Biochemist: The target is a bacterial N-acetyltransferase domain-containing protein: MMIEVVNVTFEGENEQHIRSIRERVFINEQATSPEIEFDGLDNVAMHSLILCNGKPVGTGRILTDGHIGRIAILSDFRGQGLGAKIVLSLVQEAENKGYPRVYLGAQKHAIDFYVKLGFMPFGDEFLSAGIVHLSMEKTLR

The starting antibody Fv is: VH: QVQLVQSGAEVKKPGASVKVSCKAFGYNFKSYIYHWVRQAPGQGLEWVGWIYAGIGLAKYAQKFQGRVTMTRDTSISTAYMELSRLRSDDTAVYYCARMIKRGIETTMDVWGQGTMVTVSS VL: DIQMTQSPSSVSASVGDRVTIACRASQDIGRNLNWYQQRPGKAPQLLIYAADILQSGVPSRFSGSGSGTDFTLTINSLQPEDFATYYCQQGYDVLFTFGGGTKLEIK

Computed backbone of the complex, before any changes:
Amino acid sequence: MMIEVVNVTFEGENEQHIRSIRERVFINEQATSPEIEFDGLDNVAMHSLILCNGKPVGTGRILTDGHIGRIAILSDFRGQGLGAKIVLSLVQEAENKGYPRVYLGAQKHAIDFYVKLGFMPFGDEFLSAGIVHLSMEKTLR
Amino acid sequence: QVQLVQSGAEVKKPGASVKVSCKAFGYNFKSYIYHWVRQAPGQGLEWVGWIYAGIGLAKYAQKFQGRVTMTRDTSISTAYMELSRLRSDDTAVYYCARMIKRGIETTMDVWGQGTMVTVSS
Amino acid sequence: DIQMTQSPSSVSASVGDRVTIACRASQDIGRNLNWYQQRPGKAPQLLIYAADILQSGVPSRFSGSGSGTDFTLTINSLQPEDFATYYCQQGYDVLFTFGGGTKLEIK
């Protein structure tokens, strides 16, 4: 199985793939309202797509302030570390663009993974889609 | 006034354990990471690990993995470091320090007074 | 782990002298470098953070510089109270490390 991660803008076919994945994961599965999920920031963000044998199966987003979010993997492809590959790609892109830091909300089970990537906790726990998250950040060079 | 106050000196035999406490005053204890740093007599500072008081997440220097446990009790604003299977080379002053964020950088701005732990047969 | 190397390990100087202490990181840490002062028998105290920013209450005779891998602490008019040991510490990695220290002795 060939895994590829590509960084894309929110337009054309890439927009269609990103919307489809996020609608399936956040809107259909997690019952997030469309106006919360699509907040108007996608056009100025950098996005990542992860492909299995050429098929887009996951996505993630980074905002210009370093916020990594909207990490979504189609249900049949979960549990294989694909979300981690998306985060690594977005962190690398942030470093390449000279961002001073990145930050995200980590689900409890993923905290140790993010610490290994150099993220540290800040702030309190919070709920998102009924799941406890911890705010974590990484200072970049 | 912001300060960290540590428990008193300990004398232990090899193979025992020690638990050092670090009580915070004058601020919201659970909002911070606390570092533990030790200093053997005549030696430099050695980082032991940190704990995030909010959820108890801790990370340790590789040298101490398996022997150190860091915990906290948010109800009494106190962080703890427990070191097990003590050896004579664990004899040191153990400091706790609060980490703060200044912009994107972190630093240890408040230090406890230190706790002398002596390990002798 | 990121190794932090300080030099010299000790220095003797007179009151009024300019003293420079070097700190080198084994990899690029950006500006994530702190300096601490430890007077004999006392806990360490934060002196400089983010490579070159003085902590509140630190005299202006202290200054820091550097980024990446090479950093310097300078004392521009050594006073008797500056007799202490100075440590650098990297805050870039989640596994923090200190330099070996530089003991400053007044002649």

Structural biologist: All structures and binding effects here are computed predictions, with no experimental measurement behind them.

Biochemist: Numbering each chain sequentially, and calling antibody residues heavy or light, what does heavy I33P with light N32D do?

Structural biologist: Heavy I33 rests on target P121, and light N32 grazes target T139. The pair is predicted to destabilize the complex greatly, so the start remains the parent. No reliable pose emerges; proline may distort the loop, but either change could be responsible.

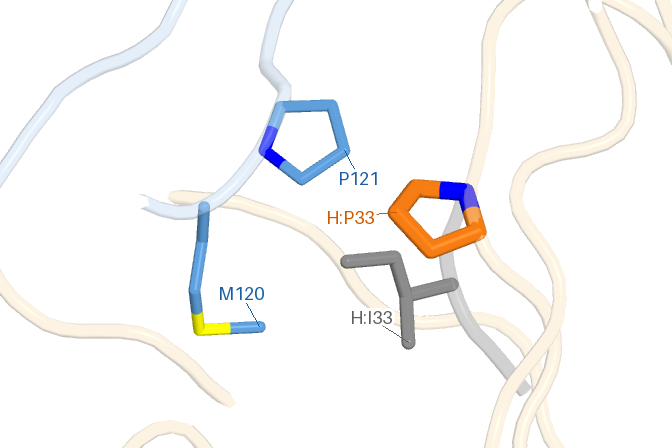
Heavy I33P is shown near target M120 and P121, with the old side chain gray, the new one orange and target residues blue. Only one of the repeated predictions is pictured each time, with dashes for its possible hydrogen bonds; only those that persist from model to model count as bonds in the text.

Biochemist: What about heavy Y52H?

Structural biologist: The tyrosine lies against target P121 and hydrogen-bonds to the backbone of G123. Predicted binding is far weaker, with no dependable pose. Histidine is probably too short to supply both contacts.

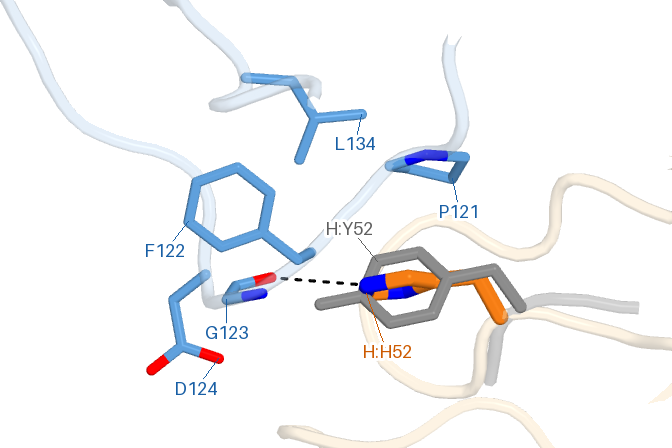
Heavy Y52H is shown with target P121, F122 and G123.

Biochemist: And heavy L57F?

Structural biologist: The leucine touches target I111 and P121. This change is computed to be favorable, and the variant becomes the parent. Phenylalanine covers target I111, D112 and V115, suggesting that a broad ring suits this helix face.

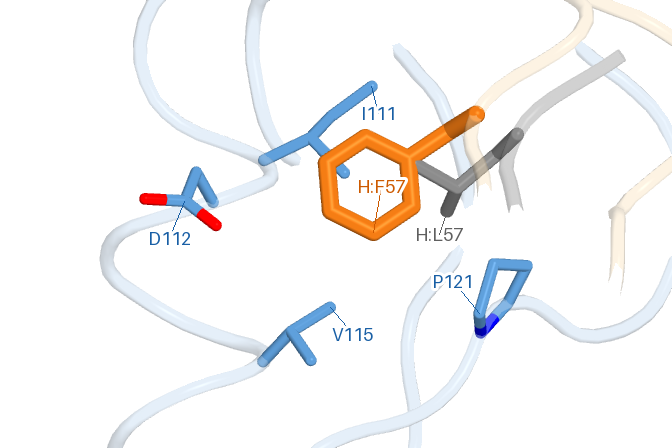
Heavy L57F is shown with target I111, D112, V115 and P121.

Biochemist: How does heavy W50F/I104L fare?

Structural biologist: Heavy W50 spans target V115, M120 and P121. Heavy I104 meets target P100 and T139, and its backbone hydrogen-bonds to the latter. The variant is a large predicted loss and cannot be placed reliably. A smaller ring or altered branching could loosen the fit.

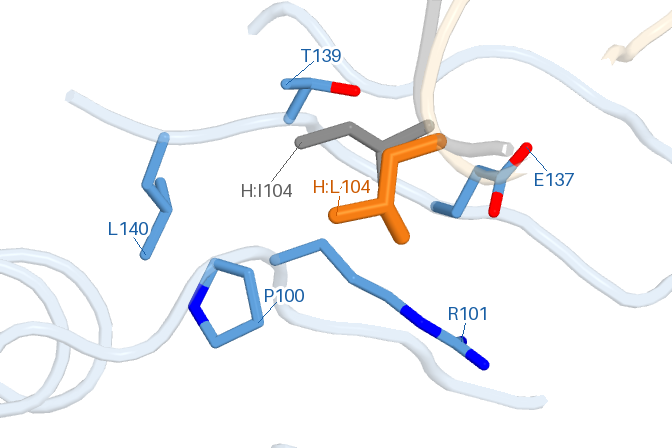
Heavy I104L is shown with target P100, R101 and T139.

Biochemist: And heavy W50Y/I104L?

Structural biologist: The same contacts, around target M120 and T139, are at stake. Predicted binding is again far weaker, without a trustworthy pose. Both variants share heavy I104L, so neither proves that the tryptophan is essential.

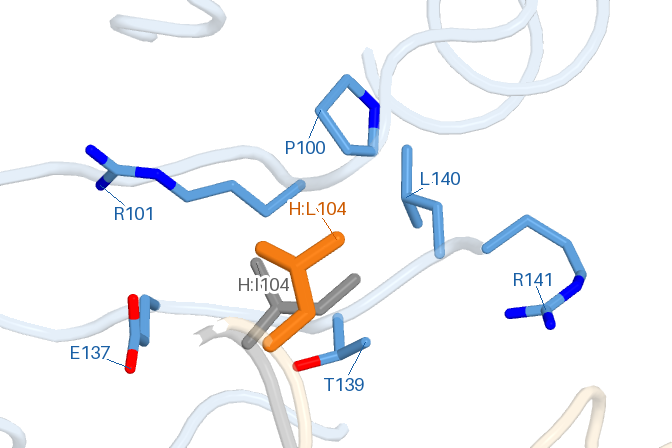
Heavy I104L is shown with target P100, T139 and R141.

Biochemist: What happens with light N32Q/V94Y?

Structural biologist: Light N32 only brushes target T139, while light V94 nestles against target V115, G118 and M120. By the model, this variant is much less likely to bind. Its placement is uncertain, though tyrosine may be too bulky for the valine's site.

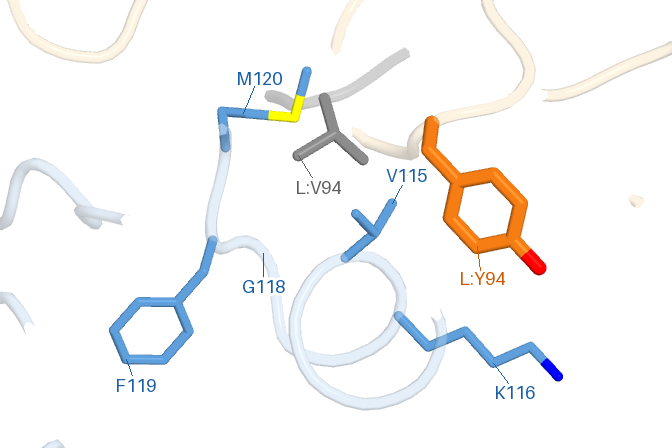
Light V94Y is shown with target V115, G118 and M120.

Biochemist: What does light G30K do?

Structural biologist: The glycine has no consistent target contact. Predicted binding is essentially unchanged, so the parent stays. Lysine forms a salt bridge with target E95 and touches L140 and R141. Nearby contacts shift, and heavy I104 loses target T139, perhaps cancelling the benefit.

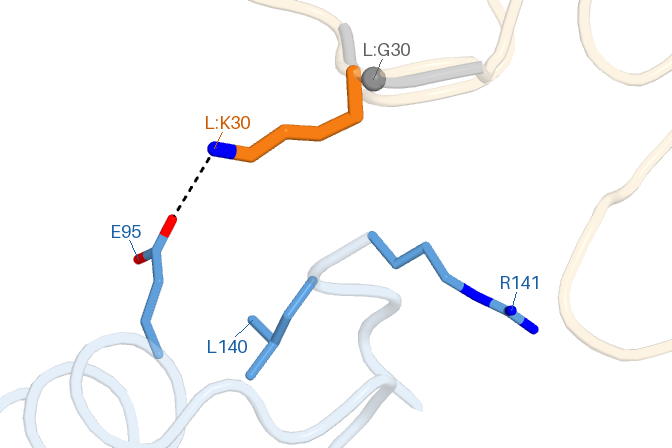
Light G30K is shown with target E95, L140 and R141.

Biochemist: How about heavy T106F with light N32Q?

Structural biologist: Heavy T106 makes no lasting contact, and light N32 hardly reaches target T139. Together the changes are predicted to stabilize the complex greatly, and both enter the parent. Heavy F106 meets target M120, light Q32 hydrogen-bonds to target T139, and heavy I104 picks up target R101. Both larger side chains plausibly close gaps, though their contributions cannot be separated. This also makes light V94Y the likelier cause of the earlier predicted loss.

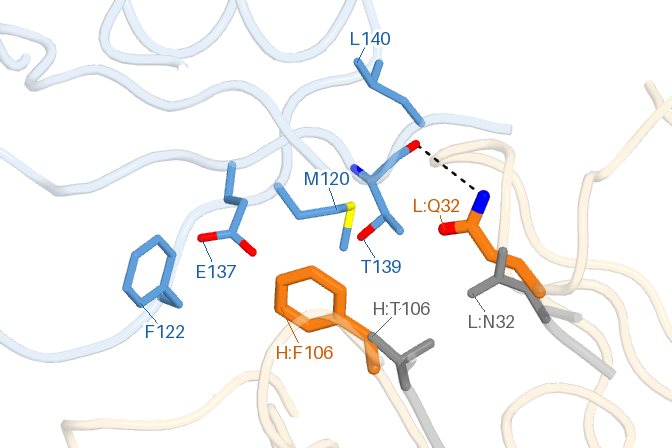
Heavy T106F and light N32Q are shown with target M120, F122 and T139.

Biochemist: And heavy I33N with light G30K?

Structural biologist: Heavy I33 sits on target P121, and light G30 now skims target R141. The result is a predicted gain, and both changes carry forward. Heavy N33 hydrogen-bonds to the backbone of target P121, heavy S31 gains a backbone bond to target G123, and light K30 leans on target R141, which light D28 releases. Since the lysine alone is neutral, backbone bonding may explain the gain, although that comparison involves a different parent.

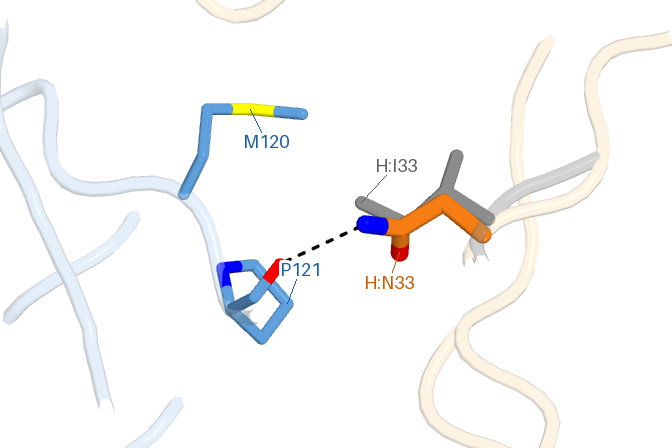
Heavy I33N is shown with target M120 and P121.

Biochemist: What of heavy I55Y with light K30I?

Structural biologist: Heavy I55 contacts target I111 and E125, and light K30 contacts target R141. The pair is computed to be unfavorable. Tyrosine adds target K108 and L134, and isoleucine adds target L140. However, heavy Y52 loses target P121 and heavy I104 loses target P100, so the new packing may displace more useful contacts.

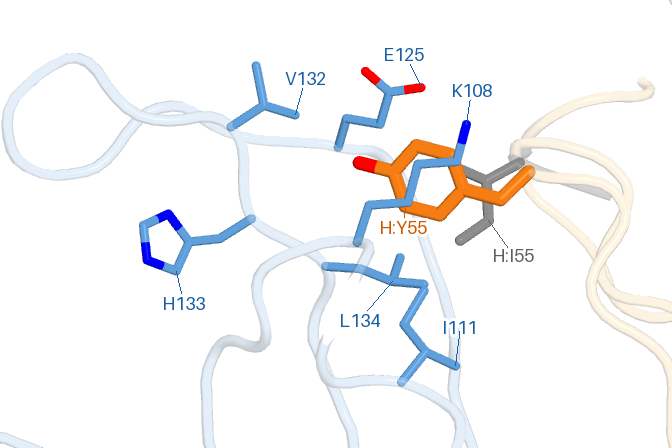
Heavy I55Y is shown with target K108, I111, E125 and L134.

Biochemist: How does heavy F57Y compare?

Structural biologist: The phenylalanine lies across target I111, D112 and V115. Predicted binding is about level, and the parent is kept. Tyrosine preserves that packing and hydrogen-bonds to target D112, while heavy K59 loses its salt bridge there. One polar contact seems to replace another.

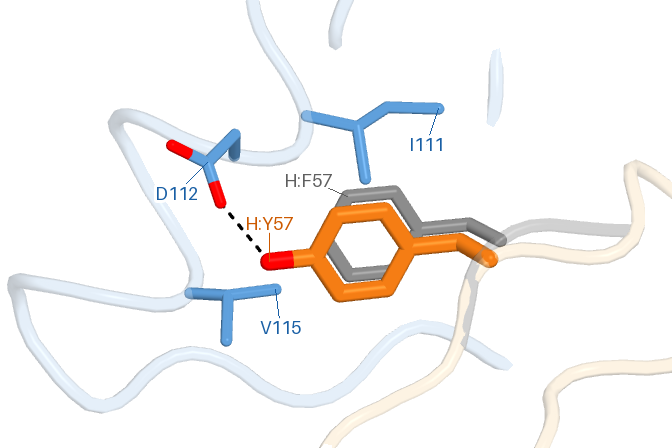
Heavy F57Y is shown with target I111, D112 and V115.

Biochemist: And heavy K101F?

Structural biologist: The lysine touches target F122 and forms a salt bridge with E137, although it lies near the target's positive R101. The change is predicted to destabilize the complex. Phenylalanine still meets target F122 and E137 but cannot pair charges, and heavy I104 loses its packing against target T139. The salt bridge apparently outweighs any repulsion.

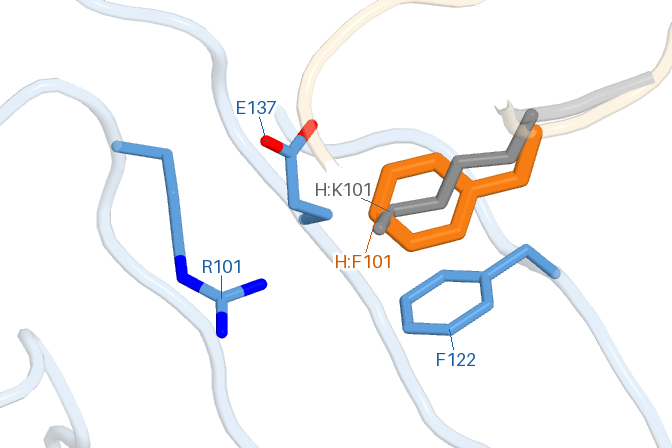
Heavy K101F is shown with target R101, F122 and E137.

Biochemist: What about heavy S31K with light R31G?

Structural biologist: Heavy S31 hydrogen-bonds to target G123 and D124, and light R31 rests against target R141. Predicted binding is weaker. Lysine makes a salt bridge with target D124, but glycine scarcely reaches target R141, and heavy N33 loses its bond to target P121. The new charge pair probably cannot repay those losses.

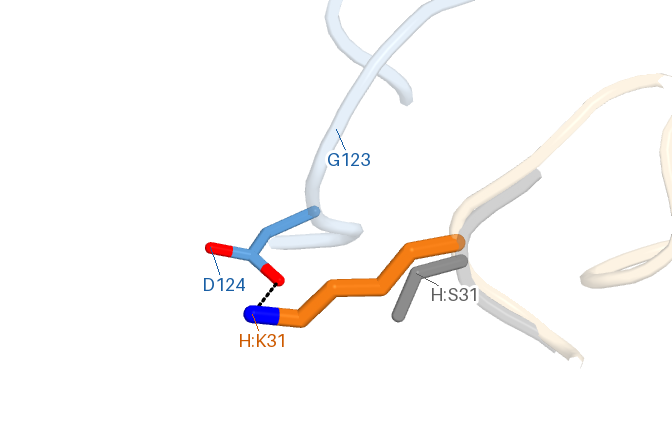
Heavy S31K is shown with target G123 and D124.

Biochemist: What does heavy F57R give?

Structural biologist: It replaces the ring covering target I111, D112 and V115, and the predicted loss is large. Arginine takes over the salt bridge to target D112 from heavy K59 but leaves target I111 and V115. The neutral tyrosine variant also loses the lysine's bridge, so missing hydrophobic packing is the likelier cause.

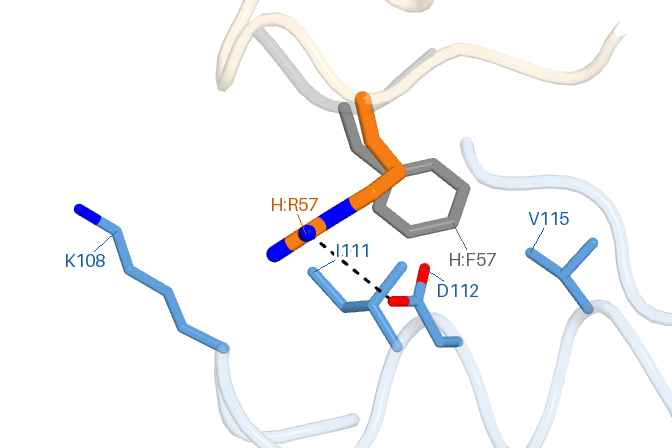
Heavy F57R is shown with target I111, D112 and V115.

Biochemist: And heavy Y52E with light Q32E?

Structural biologist: Heavy Y52 now touches target P121, F122 and L134 and bonds to G123. Light Q32 hydrogen-bonds to the target backbone at T139 and R141. The variant is computed to be strongly unfavorable, with no convincing pose. Glutamate lacks a ring, and its charged side chain cannot donate hydrogen bonds, so both sites may suffer.

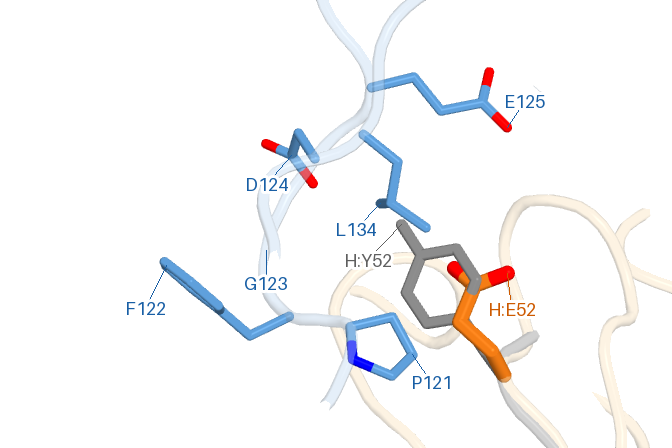
Heavy Y52E, laid onto the parent's pose, is shown with target P121, F122, G123 and L134.

Biochemist: How about heavy Y52W with light V94Y?

Structural biologist: Heavy Y52 holds that same patch around target P121, and light V94 adjoins target V115, G118 and M120. The model makes this variant far less likely to bind and cannot settle its position. Crowding is plausible, but light V94Y is already suspect, so the tryptophan's own effect is unknown.

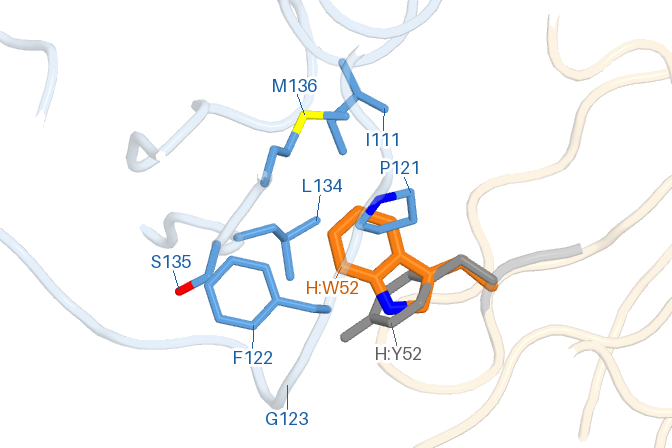
Heavy Y52W is shown with target P121, F122, G123 and L134.

Biochemist: Which design ranks best overall?

Structural biologist: It carries heavy I33N/L57F/T106F and light G30K/N32Q, with a confidently modelled interface and far stronger predicted binding than the start: VH: QVQLVQSGAEVKKPGASVKVSCKAFGYNFKSYNYHWVRQAPGQGLEWVGWIYAGIGFAKYAQKFQGRVTMTRDTSISTAYMELSRLRSDDTAVYYCARMIKRGIEFTMDVWGQGTMVTVSS VL: DIQMTQSPSSVSASVGDRVTIACRASQDIKRQLNWYQQRPGKAPQLLIYAADILQSGVPSRFSGSGSGTDFTLTINSLQPEDFATYYCQQGYDVLFTFGGGTKLEIK

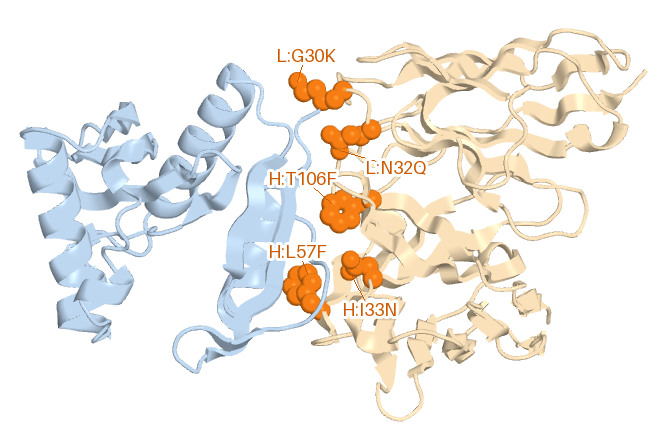
The whole complex is shown with the target pale blue, the antibody pale orange and side chains that differ from the start as orange spheres.

Biochemist: What does this target want from a binder?

Structural biologist: The predictions favor hydrophobic cover over the target's I111/V115 helix face and its M120 to F122 loop. Phenylalanine or tyrosine serves at heavy 57, alongside aromatic heavy W50, Y52 and F106 and compact light V94. Heavy I55 and I104 pack the flanks.

Around that core, they favor neutral hydrogen-bonding residues facing the target backbone, namely heavy S31, heavy N33 and light Q32. Heavy K101 supplies a positive charge for target E137, while light K30 and R31 lie against target R141. Several of these preferences rest on paired changes and are less certain.

They disfavor histidine at heavy 52, arginine at heavy 57, phenylalanine at heavy 101 and probably bulk at light 94. Added contacts, even salt bridges, tend to bring no predicted gain when they cost existing ones.